An arginine, with its long, positively charged side chain, stood at one end of an otherwise largely uncharged, helical binding site. The site belonged to a DUF1016 domain-containing protein from Cyanophyceae, and the chain used here may represent just one of its domains.

The target sequence was: MSKLEPRPSSTLFQEIRDLIDQARQRTAIAVNAELTLLYWQVGQRIHTQILQGDRATYGRQIINTLSAQLTEVYGKGWSKRQLHQCVQFAIAFPELQIVHN

The starting binder, a 63-residue minibinder, was: HLTPEQKAKKRIVIKYAQEWLKKLNDLDSARENGESDAAVRRAKRKLDNVGDDWKAAFKDFMQ

Structure prediction before any mutation:
Amino acid sequence: MSKLEPRPSSTLFQEIRDLIDQARQRTAIAVNAELTLLYWQVGQRIHTQILQGDRATYGRQIINTLSAQLTEVYGKGWSKRQLHQCVQFAIAFPELQIVHN
Amino acid sequence: HLTPEQKAKKRIVIKYAQEWLKKLNDLDSARENGESDAAVRRAKRKLDNVGDDWKAAFKDFMQ
């Protein structure tokens, strides 16, 4: 009986909603994975720059300046704390270079 | 290049790396907010536990 009933708005809506929600979820998962790898790459590049200096204060100066510059261009998400966390991330997981595709 | 199995293992490695970042932020927040020594140690333990999970996932990916 249900396959003969013309109730397309309810079933149709539910099916299209599910398609939209699933696509949005897959996109969010993929974006989060890419952002995670980006944070690693940012940390790796900063870490390399810090290693070229000879004092711990050099690293703080780099992070403070870079945070201000990135915030101006991209807005929230590039605080000093977040950049320091990116560096710690790269130090903790040097093997993520192998995983990066 | 990667087989479906290898892609699945790679995604698990990235998932734990992402979770590690979340736990690092929790630890830094606990320290910045002056939470108790016990709360800071708990946050550190959670971070270390995810780090161990990552290492196991990475070893599995490399096999």
């Amino acid at each position: 009986m249900s396959k003969l009933e013309p109730r397309p708005s309810s079933t149709l809506f539910q099916e299209i909603r599910d398609l939209i929600d699933q696509a949005r979820q897959r996109t969010a998962i993929a974006v989060n994975a890419e952002l995670t790898l980006l944070y690693w790459q940012v940390g790796q590049r900063i870490h390399t720059q810090i290693l070229q200096g000879d004092r711990a204060t050099y690293g703080r100066q780099i992070i403070n300046t870079l945070s201000a510059q990135l915030t101006e261009v991209y807005g929230k998400g590039w605080s000093k704390r977040q950049l320091h966390q990116c560096v710690q991330f790269a130090i903790a997981f040097p093997e993520l270079q192998i995983v990066h595709n | 290049h990667l087989t479906p199995e290898q892609k699945a293992k790679k995604r698990i490695v990235i998932k734990y790396a992402q979770e590690w970042l979340k736990k690092l932020n929790d630890l830094d927040s606990a320290r910045e907010n002056g939470e108790s020594d016990a709360a800071v140690r708990r946050a550190k333990r959670k971070l270390d536990n995810v780090g161990d999970d990552w290492k196991a996932a990475f070893k599995d990916f490399m096999q």

All structures and binding effects described here were computed, and none was measured. Each step made one swap in the incumbent, the best design up to that point.

The first step, Glu19Asp, shortened an acidic side chain on the binder's first helix that had no lasting contact with the target. The variant scored level with the incumbent and was set aside. Aspartate likewise stayed clear of the target, although binder Val13 picked up contact with target Val99.

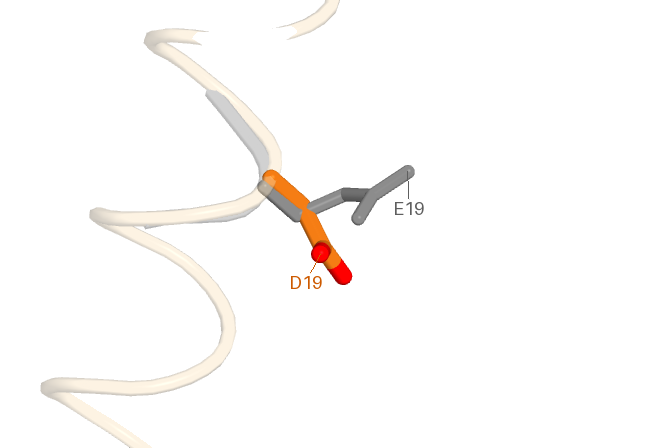
Glu19Asp, with no target residue near enough to draw; close-ups show the old side chain in gray, the new one in orange and target residues in blue. Each close-up shows one of several predicted models, with close polar atoms joined by dashes; the discussion ignores those that don't recur across predictions.

Phe58Ile replaced a ring on the second helix that rested against target Glu95 and Val99. The swap was predicted to be harmless, but no improvement. Isoleucine reached only Glu95, and binder Ile14 also lost Val99, suggesting that this margin of the interface could tolerate looser packing.

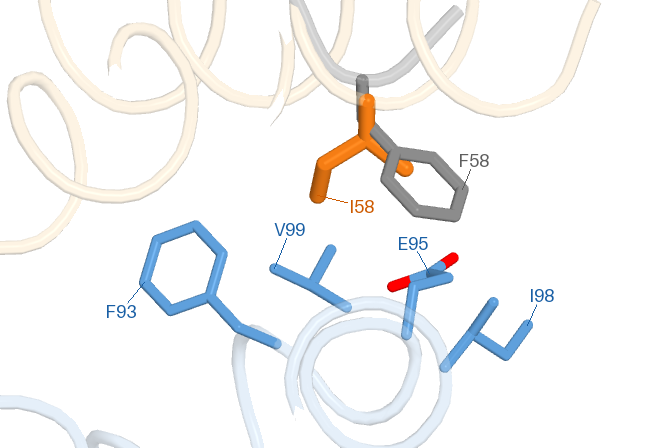
Phe58Ile beside target Phe93, Glu95, Ile98 and Val99.

Val13Thr added a hydroxyl to a first-helix position that only grazed target Leu96 and Val99. The predicted effect was neutral. Threonine settled against Leu96 and Ile98, and binder Trp54 gained target Phe89, while binder Lys10, Ile14 and Phe61 lost contacts with Val99. Gains and losses may have canceled.

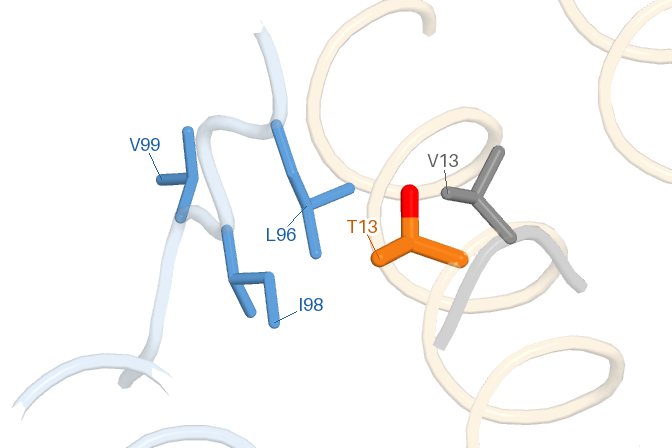
Val13Thr beside target Leu96, Ile98 and Val99.

Leu24Met changed a first-helix leucine lying against target Gln85 and Gln88. This variant scored below the incumbent. Methionine retained Gln88 but not Gln85, while binder Val13 gained Val99. In this setting, the flexible chain may have covered the glutamines less well than branched leucine.

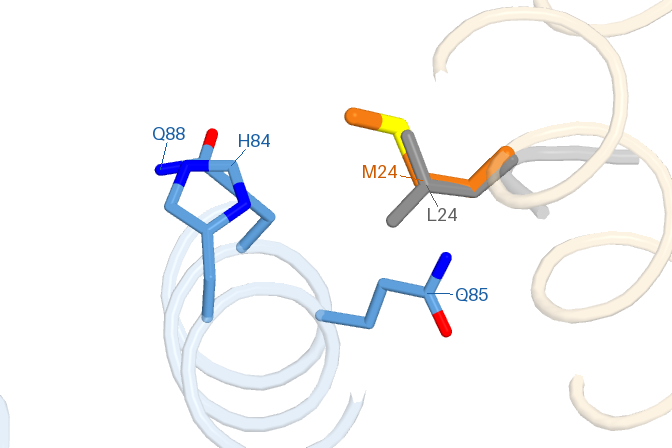
Leu24Met beside target His84, Gln85 and Gln88.

Leu21Val shortened a side chain in the middle of the first helix that pressed on target Phe89. By the model, the variant was far less likely to bind, and it could not be placed reliably on the target. Valine has less reach and favors helices less than leucine, and either could have disturbed the packing around the ring.

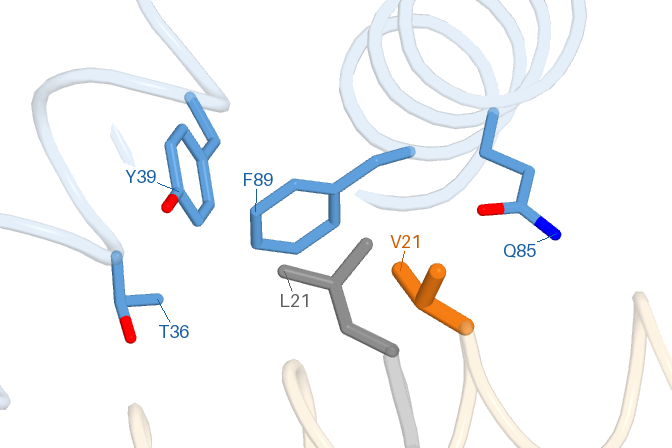
Leu21Val beside target Thr36, Tyr39, Gln85 and Phe89.

Glu32Gln removed the charge from a binder residue that lay against target Arg81 and formed a salt bridge with it. Predicted binding was essentially unchanged. Glutamine hydrogen-bonded to the arginine, apparently an adequate substitute, and binder Gln18 lost its packing against target Thr36.

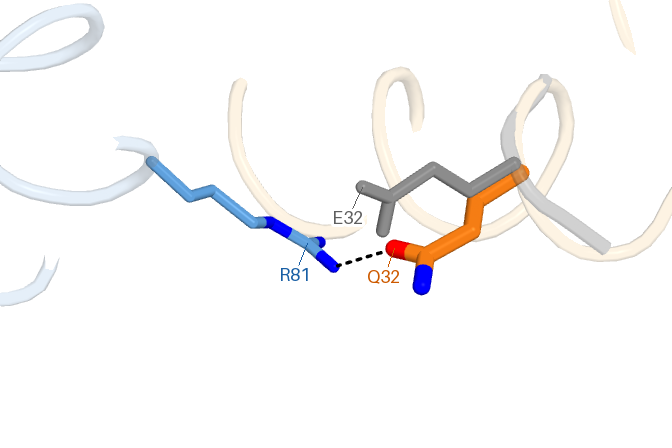
Glu32Gln beside target Arg81.

Leu24Tyr put an aromatic ring in place of the leucine touching target Gln85 and Gln88. The swap was predicted to weaken binding. Yet tyrosine touched both glutamines, binder Asp28 gained a salt bridge to Arg81, and Val13 reached Val99. These contacts did not explain the decline.

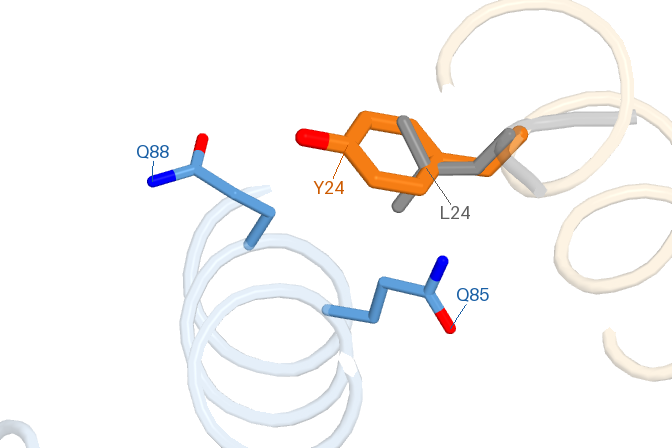
Leu24Tyr beside target Gln85 and Gln88.

Ser29Gln lengthened a small first-helix residue that hydrogen-bonded to target Arg81. It scored about even with the incumbent. Glutamine merely brushed the arginine, and binder Asn25 lost a backbone hydrogen bond to it, so these neutral bonds seemed to contribute little.

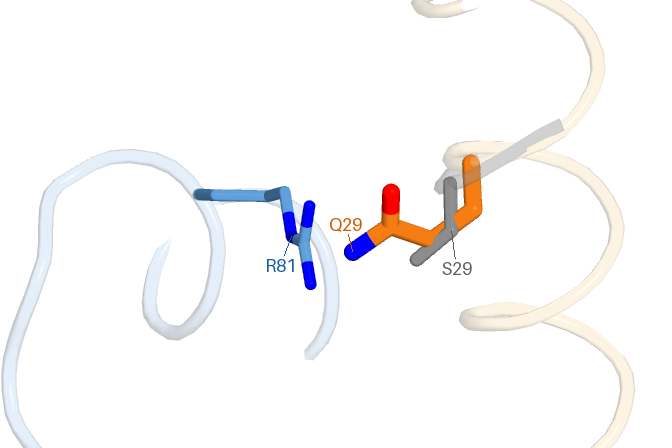
Ser29Gln beside target Arg81.

Asp28Met exchanged the binder's hydrogen-bond partner for target Gln85 for a nonpolar side chain. The model found it neither helpful nor harmful. Methionine lay along Arg81 and Gln85, and binder Val13 gained Val99, so packing may have compensated for the lost bond. The starting design remained the incumbent.

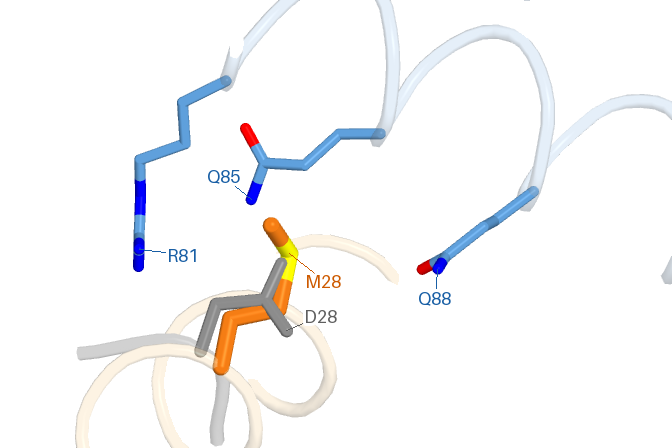
Asp28Met beside target Arg81, Gln85 and Gln88.

Ser29Asp placed a negative charge where serine hydrogen-bonded to target Arg81. The swap was predicted to strengthen binding, and the variant became the incumbent. Aspartate formed a salt bridge with the arginine. Since neutral glutamine had brought no gain here, a short side chain of complementary charge was the likely advantage.

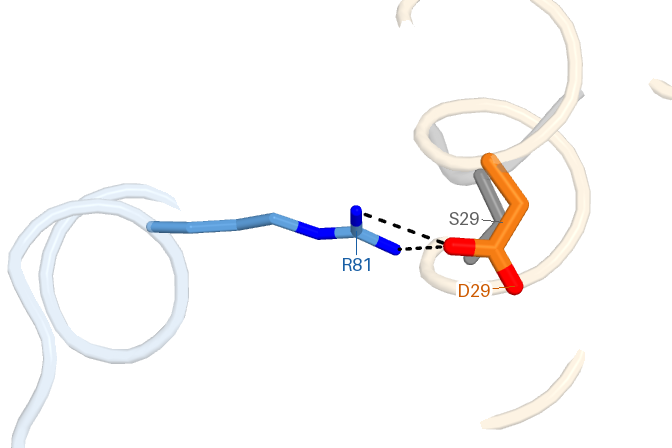
Ser29Asp beside target Arg81.

Glu32Arg reversed the charge of the binder's glutamate, which was salt-bridged to target Arg81. The predicted effect was negative. The two arginines lay against each other and probably repelled, while binder Trp54 lost Leu96 and Met62 lost Ile98. Removing this charge had been tolerated in the earlier design, so the positive charge looked like the main problem.

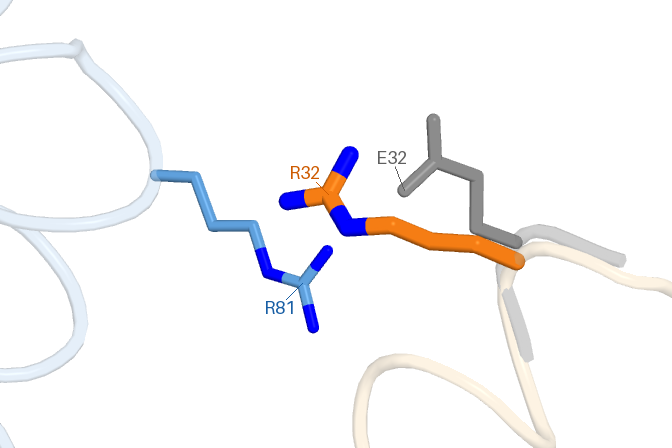
Glu32Arg beside target Arg81.

Glu32Asp shortened that same salt-bridging partner of target Arg81. This variant scored on a par with the incumbent, and glutamate stayed. Aspartate preserved the salt bridge, suggesting that either acid could reach the flexible arginine.

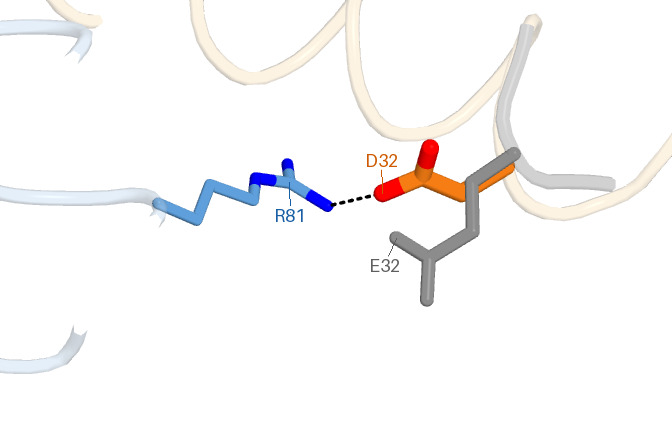
Glu32Asp beside target Arg81.

Ala17Asp introduced a carboxylate where the first helix presented a methyl group to target Phe89. It was predicted to be very harmful, and no dependable bound arrangement emerged. A larger, charged group would probably have had to shed its water against a hydrophobic surface, with no opposite charge to repay the cost.

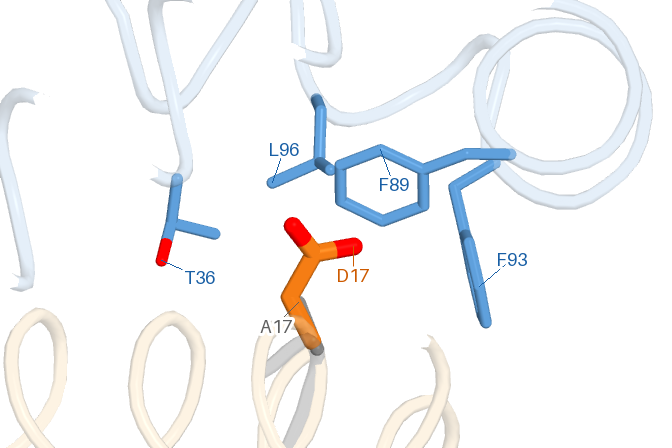
Ala17Asp laid onto the earlier design's pose, beside target Thr36, Phe89, Phe93 and Leu96.

Lys10Arg exchanged one long basic residue for another early in the first helix, where lysine leaned on target Val99. The swap made no appreciable difference to predicted binding and was not kept. Arginine maintained the contact, presumably because both side chains offer a hydrocarbon stem.

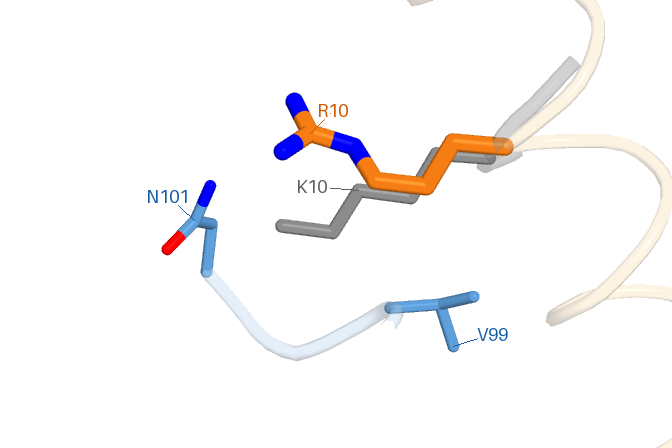
Lys10Arg beside target Val99 and Asn101.

Asn25Asp charged a first-helix residue that hydrogen-bonded to target Gln85 and Arg81, with one bond to the arginine involving backbone. The variant scored above the incumbent and replaced it, carrying Asp29 along. Aspartate kept the backbone bond and the bond to Gln85 while forming a salt bridge with Arg81, and binder Leu21 gained target Tyr39. Adding a complementary charge with almost no change of shape probably accounted for the benefit.

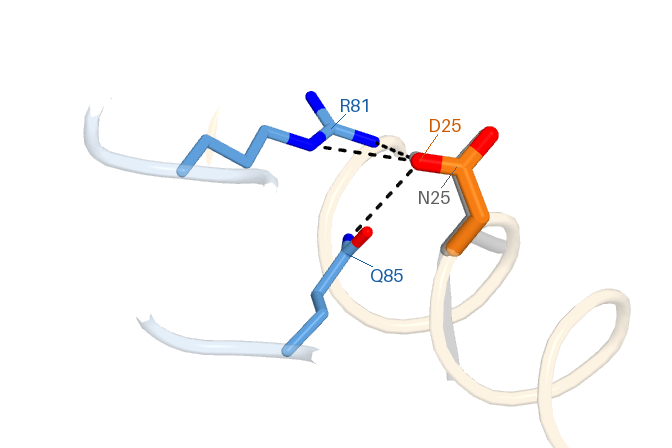
Asn25Asp beside target Arg81 and Gln85.

Trp54Leu reduced a bulky second-helix residue that touched target Phe93, Glu95 and Leu96. By the model, this design was much more likely to bind, and it became the incumbent. Leucine touched only Phe93, but neighboring binder Lys55 now lay against that ring and formed a salt bridge with Glu95. Binder Ile14 lost Val99, and Leu21 lost Tyr39. The smaller side chain may have let the second helix settle into a better fit that brought the lysine into play.

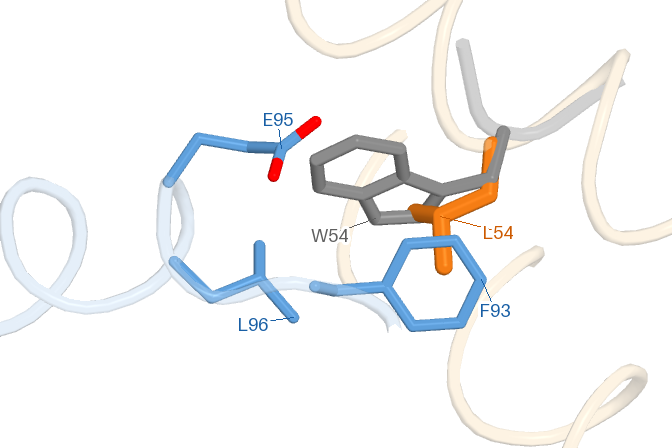
Trp54Leu beside target Phe93, Glu95 and Leu96.

Leu24Met was then tried in this altered binder, where leucine still rested on target Gln85 and Gln88. It scored about the same as the incumbent and was not adopted. Methionine now touched both glutamines, which might explain why its earlier penalty disappeared, although tyrosine had shown that touching both was not sufficient.

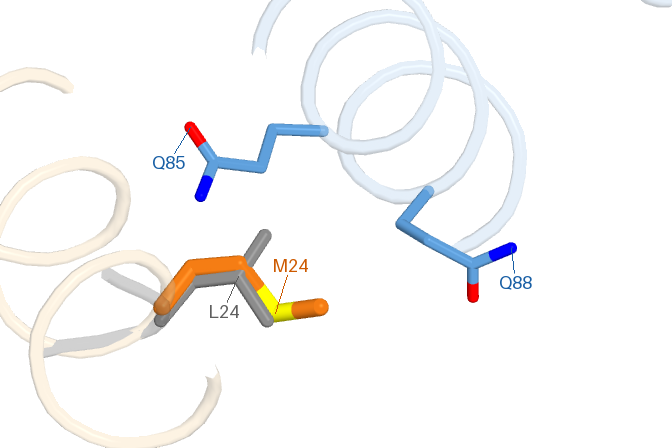
Leu24Met beside target Gln85 and Gln88.

The best design overall was Asn25Asp/Ser29Asp/Trp54Leu, which scored far above the start and had a confidently predicted interface.

Its sequence was: HLTPEQKAKKRIVIKYAQEWLKKLDDLDDARENGESDAAVRRAKRKLDNVGDDLKAAFKDFMQ

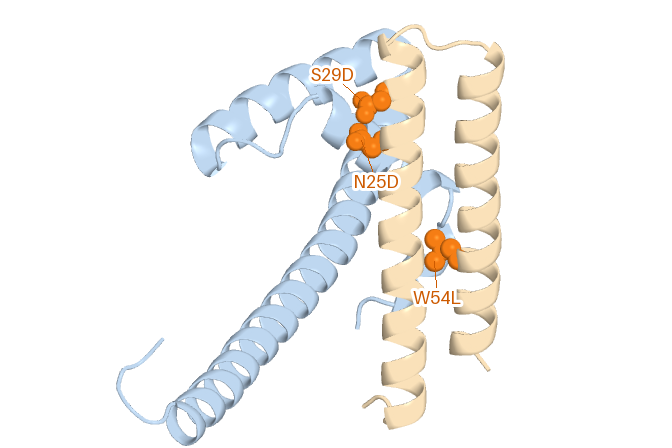
The final complex, with the target in pale blue, the binder in pale orange and the side chains that differ from the start as orange spheres.

The predictions favored a hydrophobic center on the binder's first helix. Ala17, Trp20 and Leu21 gathered around target Phe89, with Trp20 extending to Gln88, Ala92 and Phe93. Nearby, binder Ile14 covered target Ala33, Thr36 and Leu37, and binder Gln18 hydrogen-bonded to Asn32 and Thr36, although positions 14, 18 and 20 were never varied. Leucine at 24, against the target's two glutamines, was not bettered.

Around target Arg81, the predictions favored aspartate at binder positions 25 and 29, while position 32 accepted either acid or glutamine. On the second helix they preferred leucine to tryptophan at 54, against target Phe93, with binder Lys55 paired to target Glu95. Binder positions 10, 13, 28 and 58 tolerated the swaps tried. The changes to avoid, by the model, were above all aspartate at 17 and valine at 21, both facing Phe89, followed by tyrosine at 24 and a positive charge at 32 facing the target's arginine.